A minibinder for Clostridium botulinum dUTP diphosphatase

The surface this binder covers is a stretch of helix and its neighboring loops on dUTP diphosphatase from Clostridium botulinum. Aromatic and aliphatic side chains line the patch, with polar and charged groups around them. The binder, 69 residues long, meets it mainly with its first and fourth helices.

Target sequence: MKFTEMFDMQKKLDERIEVKHENSINFNDKIVATLVELSEFSNEVRWFKKWSNKSASPKEVILEEGVDILHFLLSLGNDIAAKGNDEGVKLFDYTSCNCGDDLSNIYIYFVGEIIELFYKYNKFDSFVMNVQYYTVMSIYLHLMKSIGFNEKDIETAYYKKNEINHKRQDNNY

Starting binder sequence: MISKEDQILVLFFAKNSEFDEDDLEEAAKSALEFMGEVHDDFDPEEDLNDEDLIAELTDLVEKYFEAVQ

The predicted pose of the binder on its target:
């Protein structure tokens, strides 16, 4: 799956927010935000809540939370590209990983590889960072496919969410 | 020789494969087989017999794992 247009859309939104608020969220804060959004997504899917009789949330709600994860993954990728002076992560055709079918194992693996972005960001060159980021994006795609979302679902939902986020900036109070 | 994107994919597959740390050639060959599943430009039946390609990919894998330890 290619995210090239979505990377550019996300960069424009992030720059707009930074100018308007005279502040930017740093790389480490984006790592925290990614982990928070992953947890919010997981709360809507509910696979691990064996003590509850509640069903998973509607697919539309789950997809929206999945796009919130993607928002920060795209922002992280733009930071990696800028730091390394290497647009490679924005141009890759990402392949879903073969991460198995157990959602708890997928979640734990995803968290671990997201944390590796934090450990590597200031210690390694752009090539090492590109391998690490590719790994993270491939797990994201596997997770979304495991829940039943295809590439078109993800893309359409991102464009809709990006438009909403821009309108929120238009409505500055 | 191979594109930067294909190098990233080879390393992704090698990183996610089970292999002996003392046999990085096995990791490179395993990655090459997965490359054939996702890219039409790779054909494992021919590429696993290409000693120069296998040597190149083995060196790439070795250099990456030395860098990240």
């Amino acid at each position: 799956m290619k995210f090239t247009e979505m990377f550019d859309m996300q960069k424009k939104l992030d720059e707009r927010i930074e100018v308007k608020h005279e502040n930017s969220i740093n790389f480490n804060d984006k790592i925290v935000a990614t982990l928070v959004e992953l947890s919010e997504f997981s709360n809507e899917v509910r696979w691990f809540k064996k003590w509850s009789n509640k069903s998973a949330s509607p697919k539309e709600v789950i997809l929206e939370e999945g796009v919130d994860i993607l928002h920060f993954l795209l922002s992280l990728g733009n930071d990696i590209a800028a730091k390394g002076n290497d647009e490679g992560v924005k141009l890759f055709d990402y392949t879903s990983c073969n991460c198995g079918d157990d959602l708890s194992n997928i979640y734990i693996y995803f968290v671990g590889e997201i944390i590796e972005l934090f450990y590597k960001y200031n210690k390694f060159d752009s090539f090492v960072m590109n391998v690490q980021y590719y790994t993270v994006m491939s797990i994201y795609l596997h997770l979304m496919k495991s829940i039943g979302f295809n590439e078109k679902d993800i893309e359409t939902a991102y464009y809709k969410k990006n438009e909403i986020n821009h309108k929120r900036q238009d409505n500055n109070y | 020789m191979i594109s930067k994107e294909d190098q990233i994919l080879v390393l992704f597959f090698a990183k996610n494969s089970e292999f002996d740390e003392d046999d990085l050639e096995e990791a490179a060959k395993s990655a090459l087989e997965f490359m054939g599943e996702v890219h039409d430009d790779f054909d494992p039946e021919e590429d696993l017999n290409d000693e120069d390609l296998i040597a190149e990919l083995t060196d790439l894998v070795e250099k990456y794992f030395e860098a990240v330890q």

Every structure and binding change here is computed rather than measured, and reflects how a prediction rates each variant's interface. Each candidate adds mutations to the best design so far and is compared with it. Positions up to 69 always refer to the binder, and higher numbers to the target.

The first candidate combines p.Ile8Trp, p.Lys15His and p.Tyr64Ile, and is strongly disfavored by the calculation. In the starting design, Ile8 nestles among the target's Phe92, Phe127, Asn130, Val131 and Tyr134. Lys15 forms a salt bridge with Glu113 and a hydrogen bond with Gln132, while Tyr64 covers Val128 and Val131. The variant cannot be placed reliably. Crowding by tryptophan, a lost charge pair or reduced cover at position 64 could each contribute.

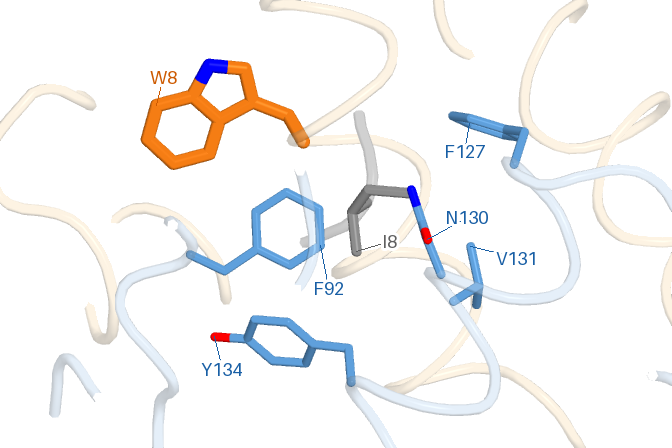
The p.Ile8Trp variant laid onto the earlier pose near Phe92, Phe127 and Tyr134, with the old side chain gray, the new one orange and target residues blue. In every panel, a dashed line is a polar contact in that particular model; a bond that most other predictions lack is treated as absent in the text.

With p.Ile8Tyr, p.Phe12Leu and p.Tyr64Lys, predicted affinity is far lower. Phe12 normally lies against the target's Cys97, Tyr134, Thr135 and Ser138, and leucine offers a smaller surface with no ring. Position 8 again gains bulk, and position 64 brings a charge toward two valines. No dependable pose emerges to distinguish these possible costs.

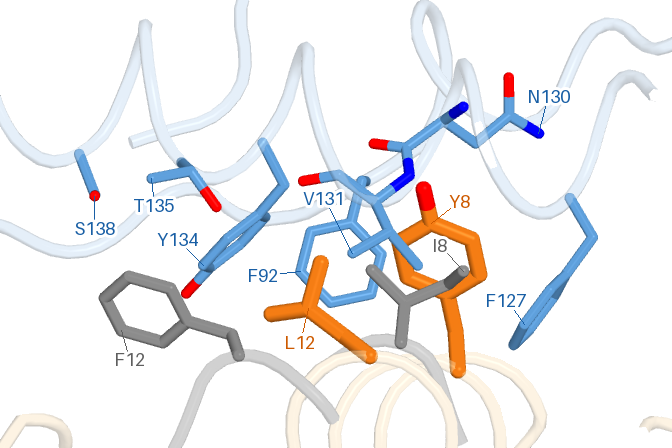
The p.Ile8Tyr and p.Phe12Leu mutations, with target residues including Phe92, Phe127, Tyr134 and Ser138.

Pairing p.Glu5His with p.Ala67Ile leaves predicted affinity about the same. Histidine does what glutamate did, resting on the target's Phe92 and hydrogen bonding to the backbone of Asp93, so a negative charge seems unnecessary here. Isoleucine turns a glancing contact with Phe124 into a fuller one, without a net gain. Neither mutation is kept.

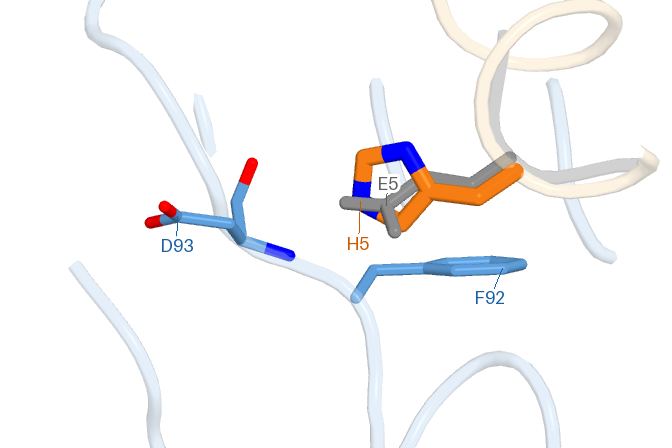
The p.Glu5His mutation beside the target's Phe92 and Asp93.

The candidate carrying p.Leu11Asp and p.Asn16Arg is predicted to bind much more weakly. Leu11 sat against the target's Phe127 and Val131, and Asn16 hydrogen bonded to Tyr109. The variant's position is uncertain, but pressing a carboxylate against nonpolar side chains is usually costly, which makes aspartate a plausible cause.

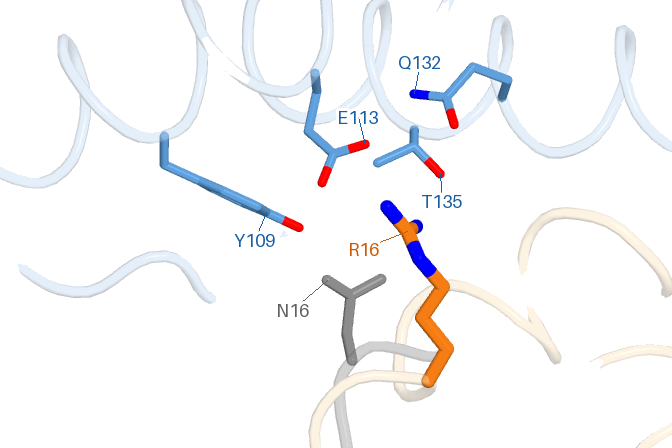
The p.Asn16Arg mutation laid onto the earlier pose, near the target's Tyr109, Glu113, Gln132 and Thr135.

Together, p.Glu5Tyr and p.Ile8Met score below the starting design. Both original residues touch the target's Phe92, and the model cannot settle on a placement for their replacements. Methionine is hydrophobic but longer and more flexible than isoleucine, so it may fit poorly, although the tyrosine could equally be responsible.

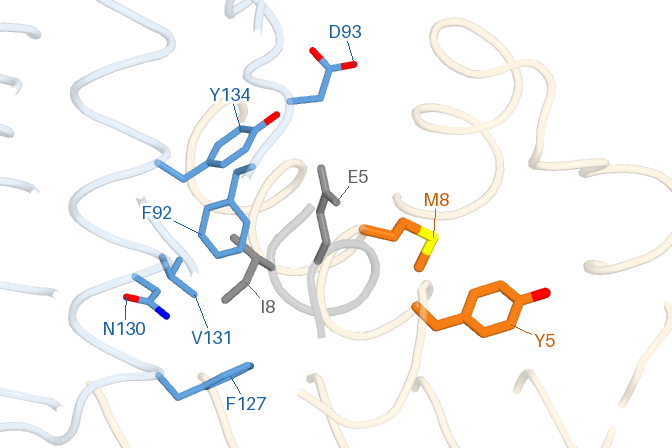
The p.Ile8Met and p.Glu5Tyr mutations laid onto the earlier pose, with the target's Phe92, Asp93, Phe127 and Tyr134.

On its own, p.Val68Thr makes no appreciable difference to predicted binding. Threonine has nearly the shape of valine and keeps the contact with the target's Val128, suggesting that this spot tolerates a hydroxyl group. Valine stays.

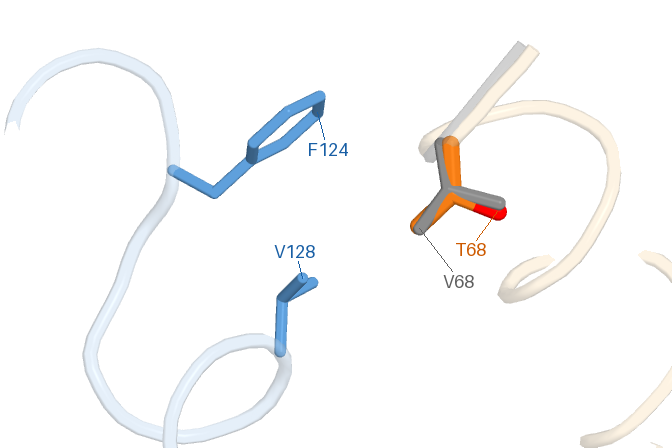
The p.Val68Thr mutation next to the target's Phe124 and Val128.

Another single mutation, p.Lys4Asn, scores level with the starting design. The salt bridge to the target's Asp86 disappears, and asparagine only grazes Phe127. That charge pair apparently adds little, as often happens where water competes for the charges. The mutation is not carried forward.

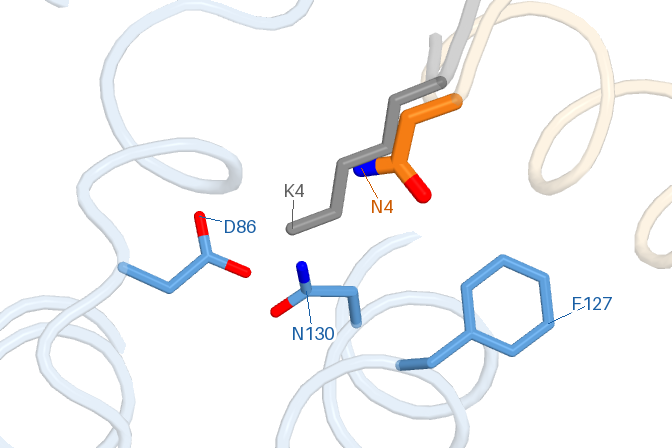
The p.Lys4Asn mutation with the target's Asp86, Phe127 and Asn130.

The combination of p.Leu9Arg, p.Phe12Tyr and p.Asn16Arg is predicted to bind more tightly and becomes the best design so far. Arg9 retains leucine's contact with the target's Tyr134 and adds hydrogen bonds to that residue and to the backbone of Asp93. Tyr12 gives up Cys97 but keeps a ring against Tyr134, Thr135 and Ser138, now with a hydrogen bond to Ser138. Arg16 loses the bond to Tyr109 and only brushes it and the loop from Cys97 to Cys99. Elsewhere, the binder's Val38 comes to rest on Thr95.

Adding hydrogen bonds while preserving nonpolar contact is a reasonable explanation, though no one mutation can take the credit. The presence of Arg16 here also strengthens the suspicion that Asp11 caused the earlier drop.

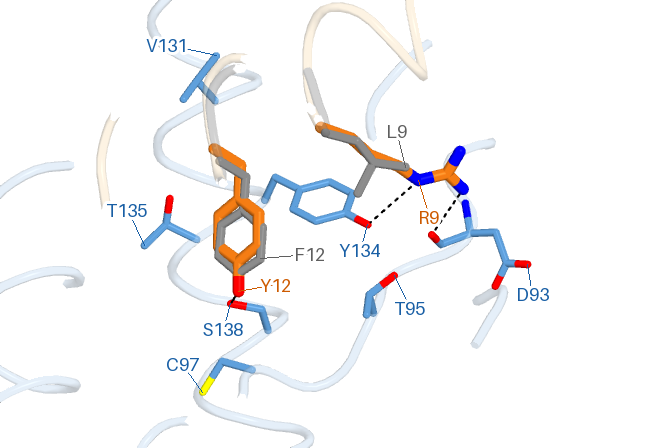
The p.Phe12Tyr and p.Leu9Arg mutations, with target residues including Asp93, Tyr134, Thr135 and Ser138.

Applied to this new design, p.Arg9Leu, p.Tyr12Leu and p.Val38Ser are predicted to destabilize the complex severely. The leucine side chains cannot make the hydrogen bonds of Arg9 and Tyr12, and serine offers less surface to the target's Thr95. No trustworthy pose remains. Since the starting design accommodated Leu9, losing the ring at position 12 is a likelier cause than that reversion.

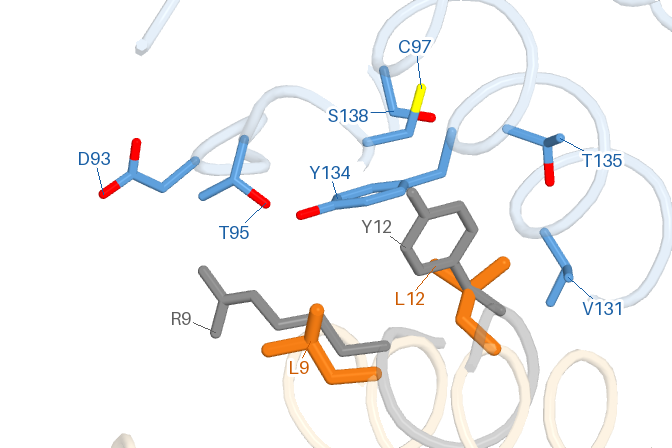
The p.Tyr12Leu and p.Arg9Leu mutations near the target's Asp93, Thr95, Tyr134 and Ser138.

The calculation favors p.Leu11Ala, which joins the best design so far. Alanine still touches the target's Phe127 but loses leucine's contact with Val131, and the binder's Tyr64 lets go of Val128. These losses do not explain the gain. Perhaps a small side chain lets the helix settle more comfortably.

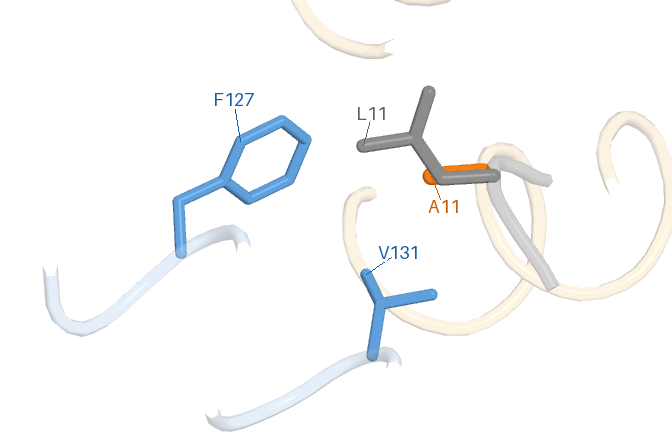
The p.Leu11Ala mutation facing the target's Phe127 and Val131.

Predicted affinity is lower with p.Ile8Val, p.Arg9Asn and p.Arg16His. Valine keeps the same target neighbors as isoleucine. Asn9 touches and hydrogen bonds to Tyr134, but lacks arginine's bond to the backbone of Asp93. Arg16, which in the best design so far bonds to the backbone of Asn98, gives way to a histidine that bonds to Tyr109 and leans on Thr135. The shorter side chains may be unable to secure the target's loop.

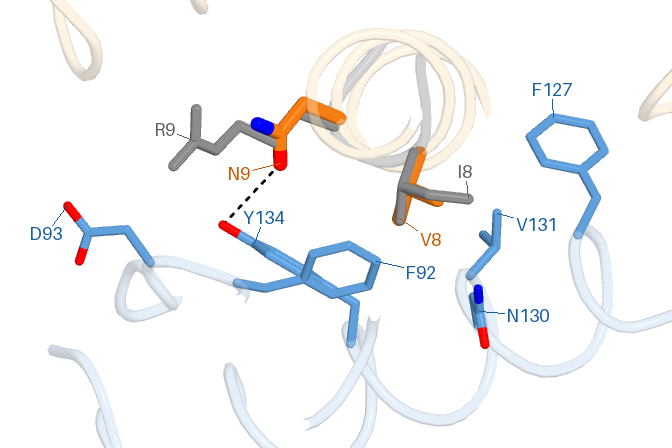
The p.Ile8Val and p.Arg9Asn mutations among the target's Phe92, Asp93, Phe127 and Tyr134.

A candidate with p.Tyr12Thr, p.Lys63Ile and p.Tyr64Arg scores far below the best design so far. Lys63 has no consistent target partner, but Tyr12 lies along Tyr134, Thr135 and Ser138, and Tyr64 now covers Phe127 and Val131. Removing both rings probably strips away much of the fitted surface, although the pose is too uncertain to show this.

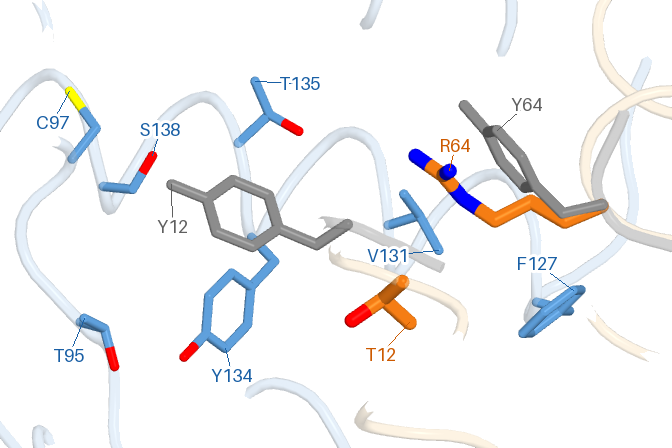
The p.Tyr12Thr and p.Tyr64Arg mutations laid onto the earlier pose, near the target's Phe127, Val131, Tyr134 and Ser138.

The pair p.Arg9Glu and p.Tyr12Leu is heavily disfavored by the calculation, with no reliable placement on the target. Glutamate cannot donate arginine's hydrogen bond to the backbone of Asp93, and it may be repelled by that acidic residue. Leucine again removes the ring and hydroxyl that met Ser138. Either change could matter.

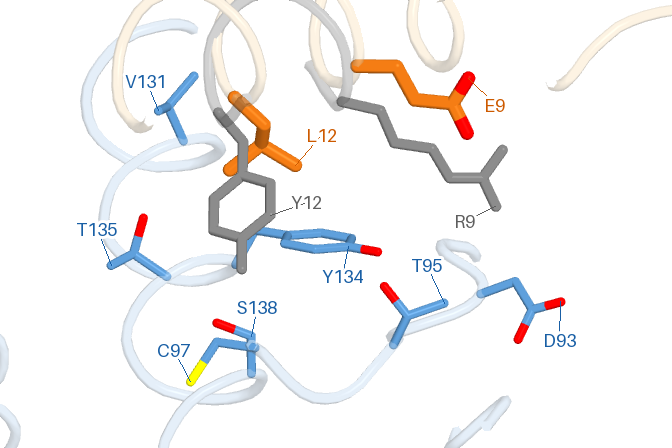
The p.Tyr12Leu and p.Arg9Glu mutations with the target's Asp93, Tyr134, Thr135 and Ser138.

Exchanging two basic residues through p.Lys15Arg and p.Arg16Lys gives a design predicted to bind more weakly. Arg15 preserves the salt bridge with the target's Glu113 and the hydrogen bond that Lys15 now makes to Thr135, but loses the one to Gln132. Lys16 drops the bond to the backbone of Asn98 and merely skims Cys97. Net charge is unchanged, so reach and bonding geometry seem to count.

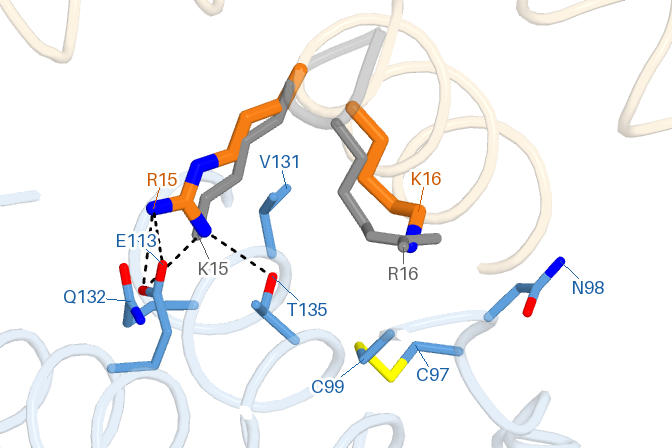
The p.Lys15Arg and p.Arg16Lys mutations near the target's Cys97, Asn98, Glu113, Gln132 and Thr135.

The calculation is essentially indifferent to p.Glu46Asp, p.Val68Thr and p.Gln69Arg. Positions 46 and 69 have no lasting contact with the target before or after, and threonine once more stands in for valine against Val128. None is retained.

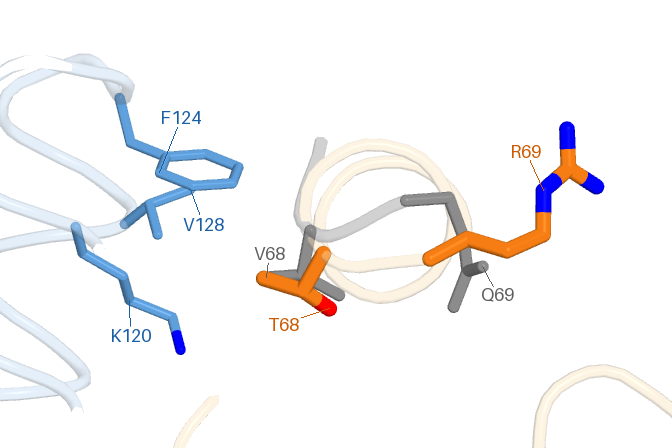
The p.Val68Thr and p.Gln69Arg mutations, with the target's Lys120, Phe124 and Val128.

Introducing p.Tyr12Arg alone sharply lowers predicted affinity. The tyrosine's fit against the target's Tyr134, Thr135 and Ser138 is replaced by no convincing arrangement at all. Arginine is large and can donate hydrogen bonds, so neither property seems sufficient. The site appears to prefer a flat, uncharged ring, consistent with the leucine and threonine candidates.

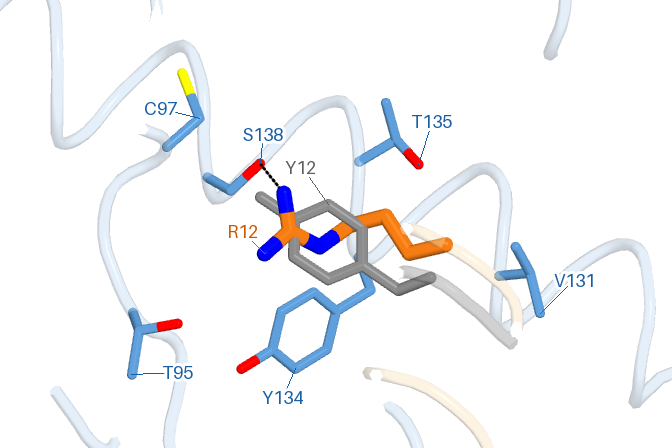
The p.Tyr12Arg mutation beside the target's Cys97, Tyr134, Thr135 and Ser138.

Combining p.Ile8Val with p.Ala67Leu is predicted to stabilize the complex, and both mutations are kept. Val8 preserves the contacts with the target's Phe92, Phe127, Asn130, Val131 and Tyr134. Where Ala67 only skirted Phe124 and Val128, leucine sits against Asp125 and Val128. That added surface may help, though the mutations are not tested separately and isoleucine at 67 brought no net gain earlier. The result also suggests that Val8's previous setback came from its companions at 9 and 16.

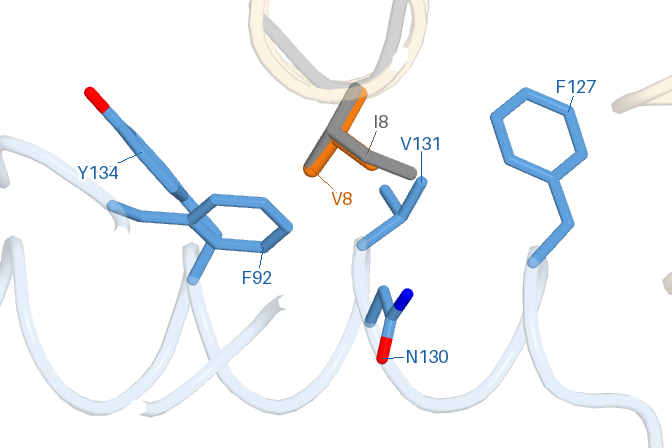
The p.Ile8Val mutation surrounded by the target's Phe92, Phe127, Asn130, Val131 and Tyr134.

With p.Ala11Tyr, p.Tyr12Asp and p.Val68Ile, the complex is predicted to be much less stable, and its geometry is unresolved. Ala11 touches both Phe127 and Val131 of the target in the best design so far, leaving perhaps too little room for tyrosine. Aspartate replaces the ring at position 12 with a charge, and isoleucine adds bulk beside Val128. Their separate effects are unknown.

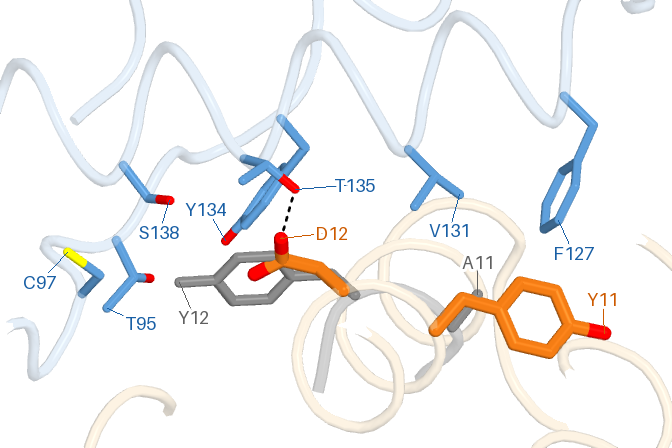
The p.Tyr12Asp and p.Ala11Tyr mutations near the target's Phe127, Val131, Tyr134 and Ser138.

The best design overall therefore carries p.Ile8Val, p.Leu9Arg, p.Leu11Ala, p.Phe12Tyr, p.Asn16Arg and p.Ala67Leu. It scores far above the starting design, and its interface is predicted with confidence.

Final binder sequence: MISKEDQVRVAYFAKRSEFDEDDLEEAAKSALEFMGEVHDDFDPEEDLNDEDLIAELTDLVEKYFELVQ

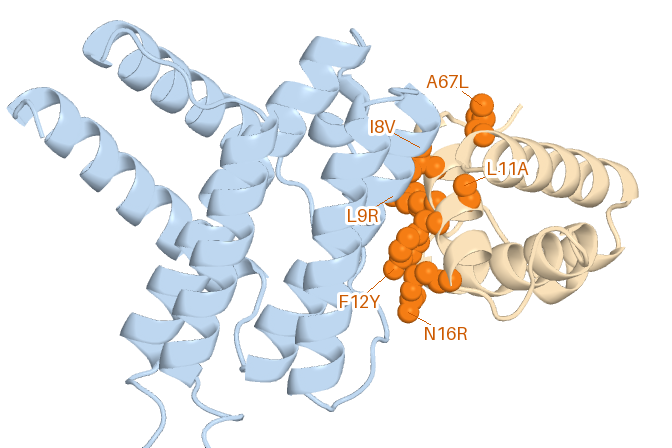
The whole final complex, with the target pale blue, the binder pale orange and side chains that differ from the start as orange spheres.

On this target, the predictions favor a first helix with compact nonpolar residues beside an aromatic anchor. Binder position 8 suits valine or isoleucine between the target's Phe92, Phe127 and Tyr134, position 11 suits alanine, and position 12 suits a ring, with tyrosine able to bond to Ser138. Around that core, the favored design uses arginines at 9 and 16 to reach the backbone of Asp93 and Asn98, and lysine at 15 to meet Glu113, Gln132 and Thr135. The fourth helix covers Phe127, Val128 and Val131 with Leu60, Tyr64, Leu67 and Val68, while positions 4, 5 and 68 tolerate some variation.

The predictions argue against bulkier residues at 8, aspartate or tyrosine at 11, glutamate at 9, swapping the basic residues at 15 and 16, and losing the ring at 12 or 64. Most of those warnings come from combined mutations, and only the penalty for arginine at 12 is seen in isolation.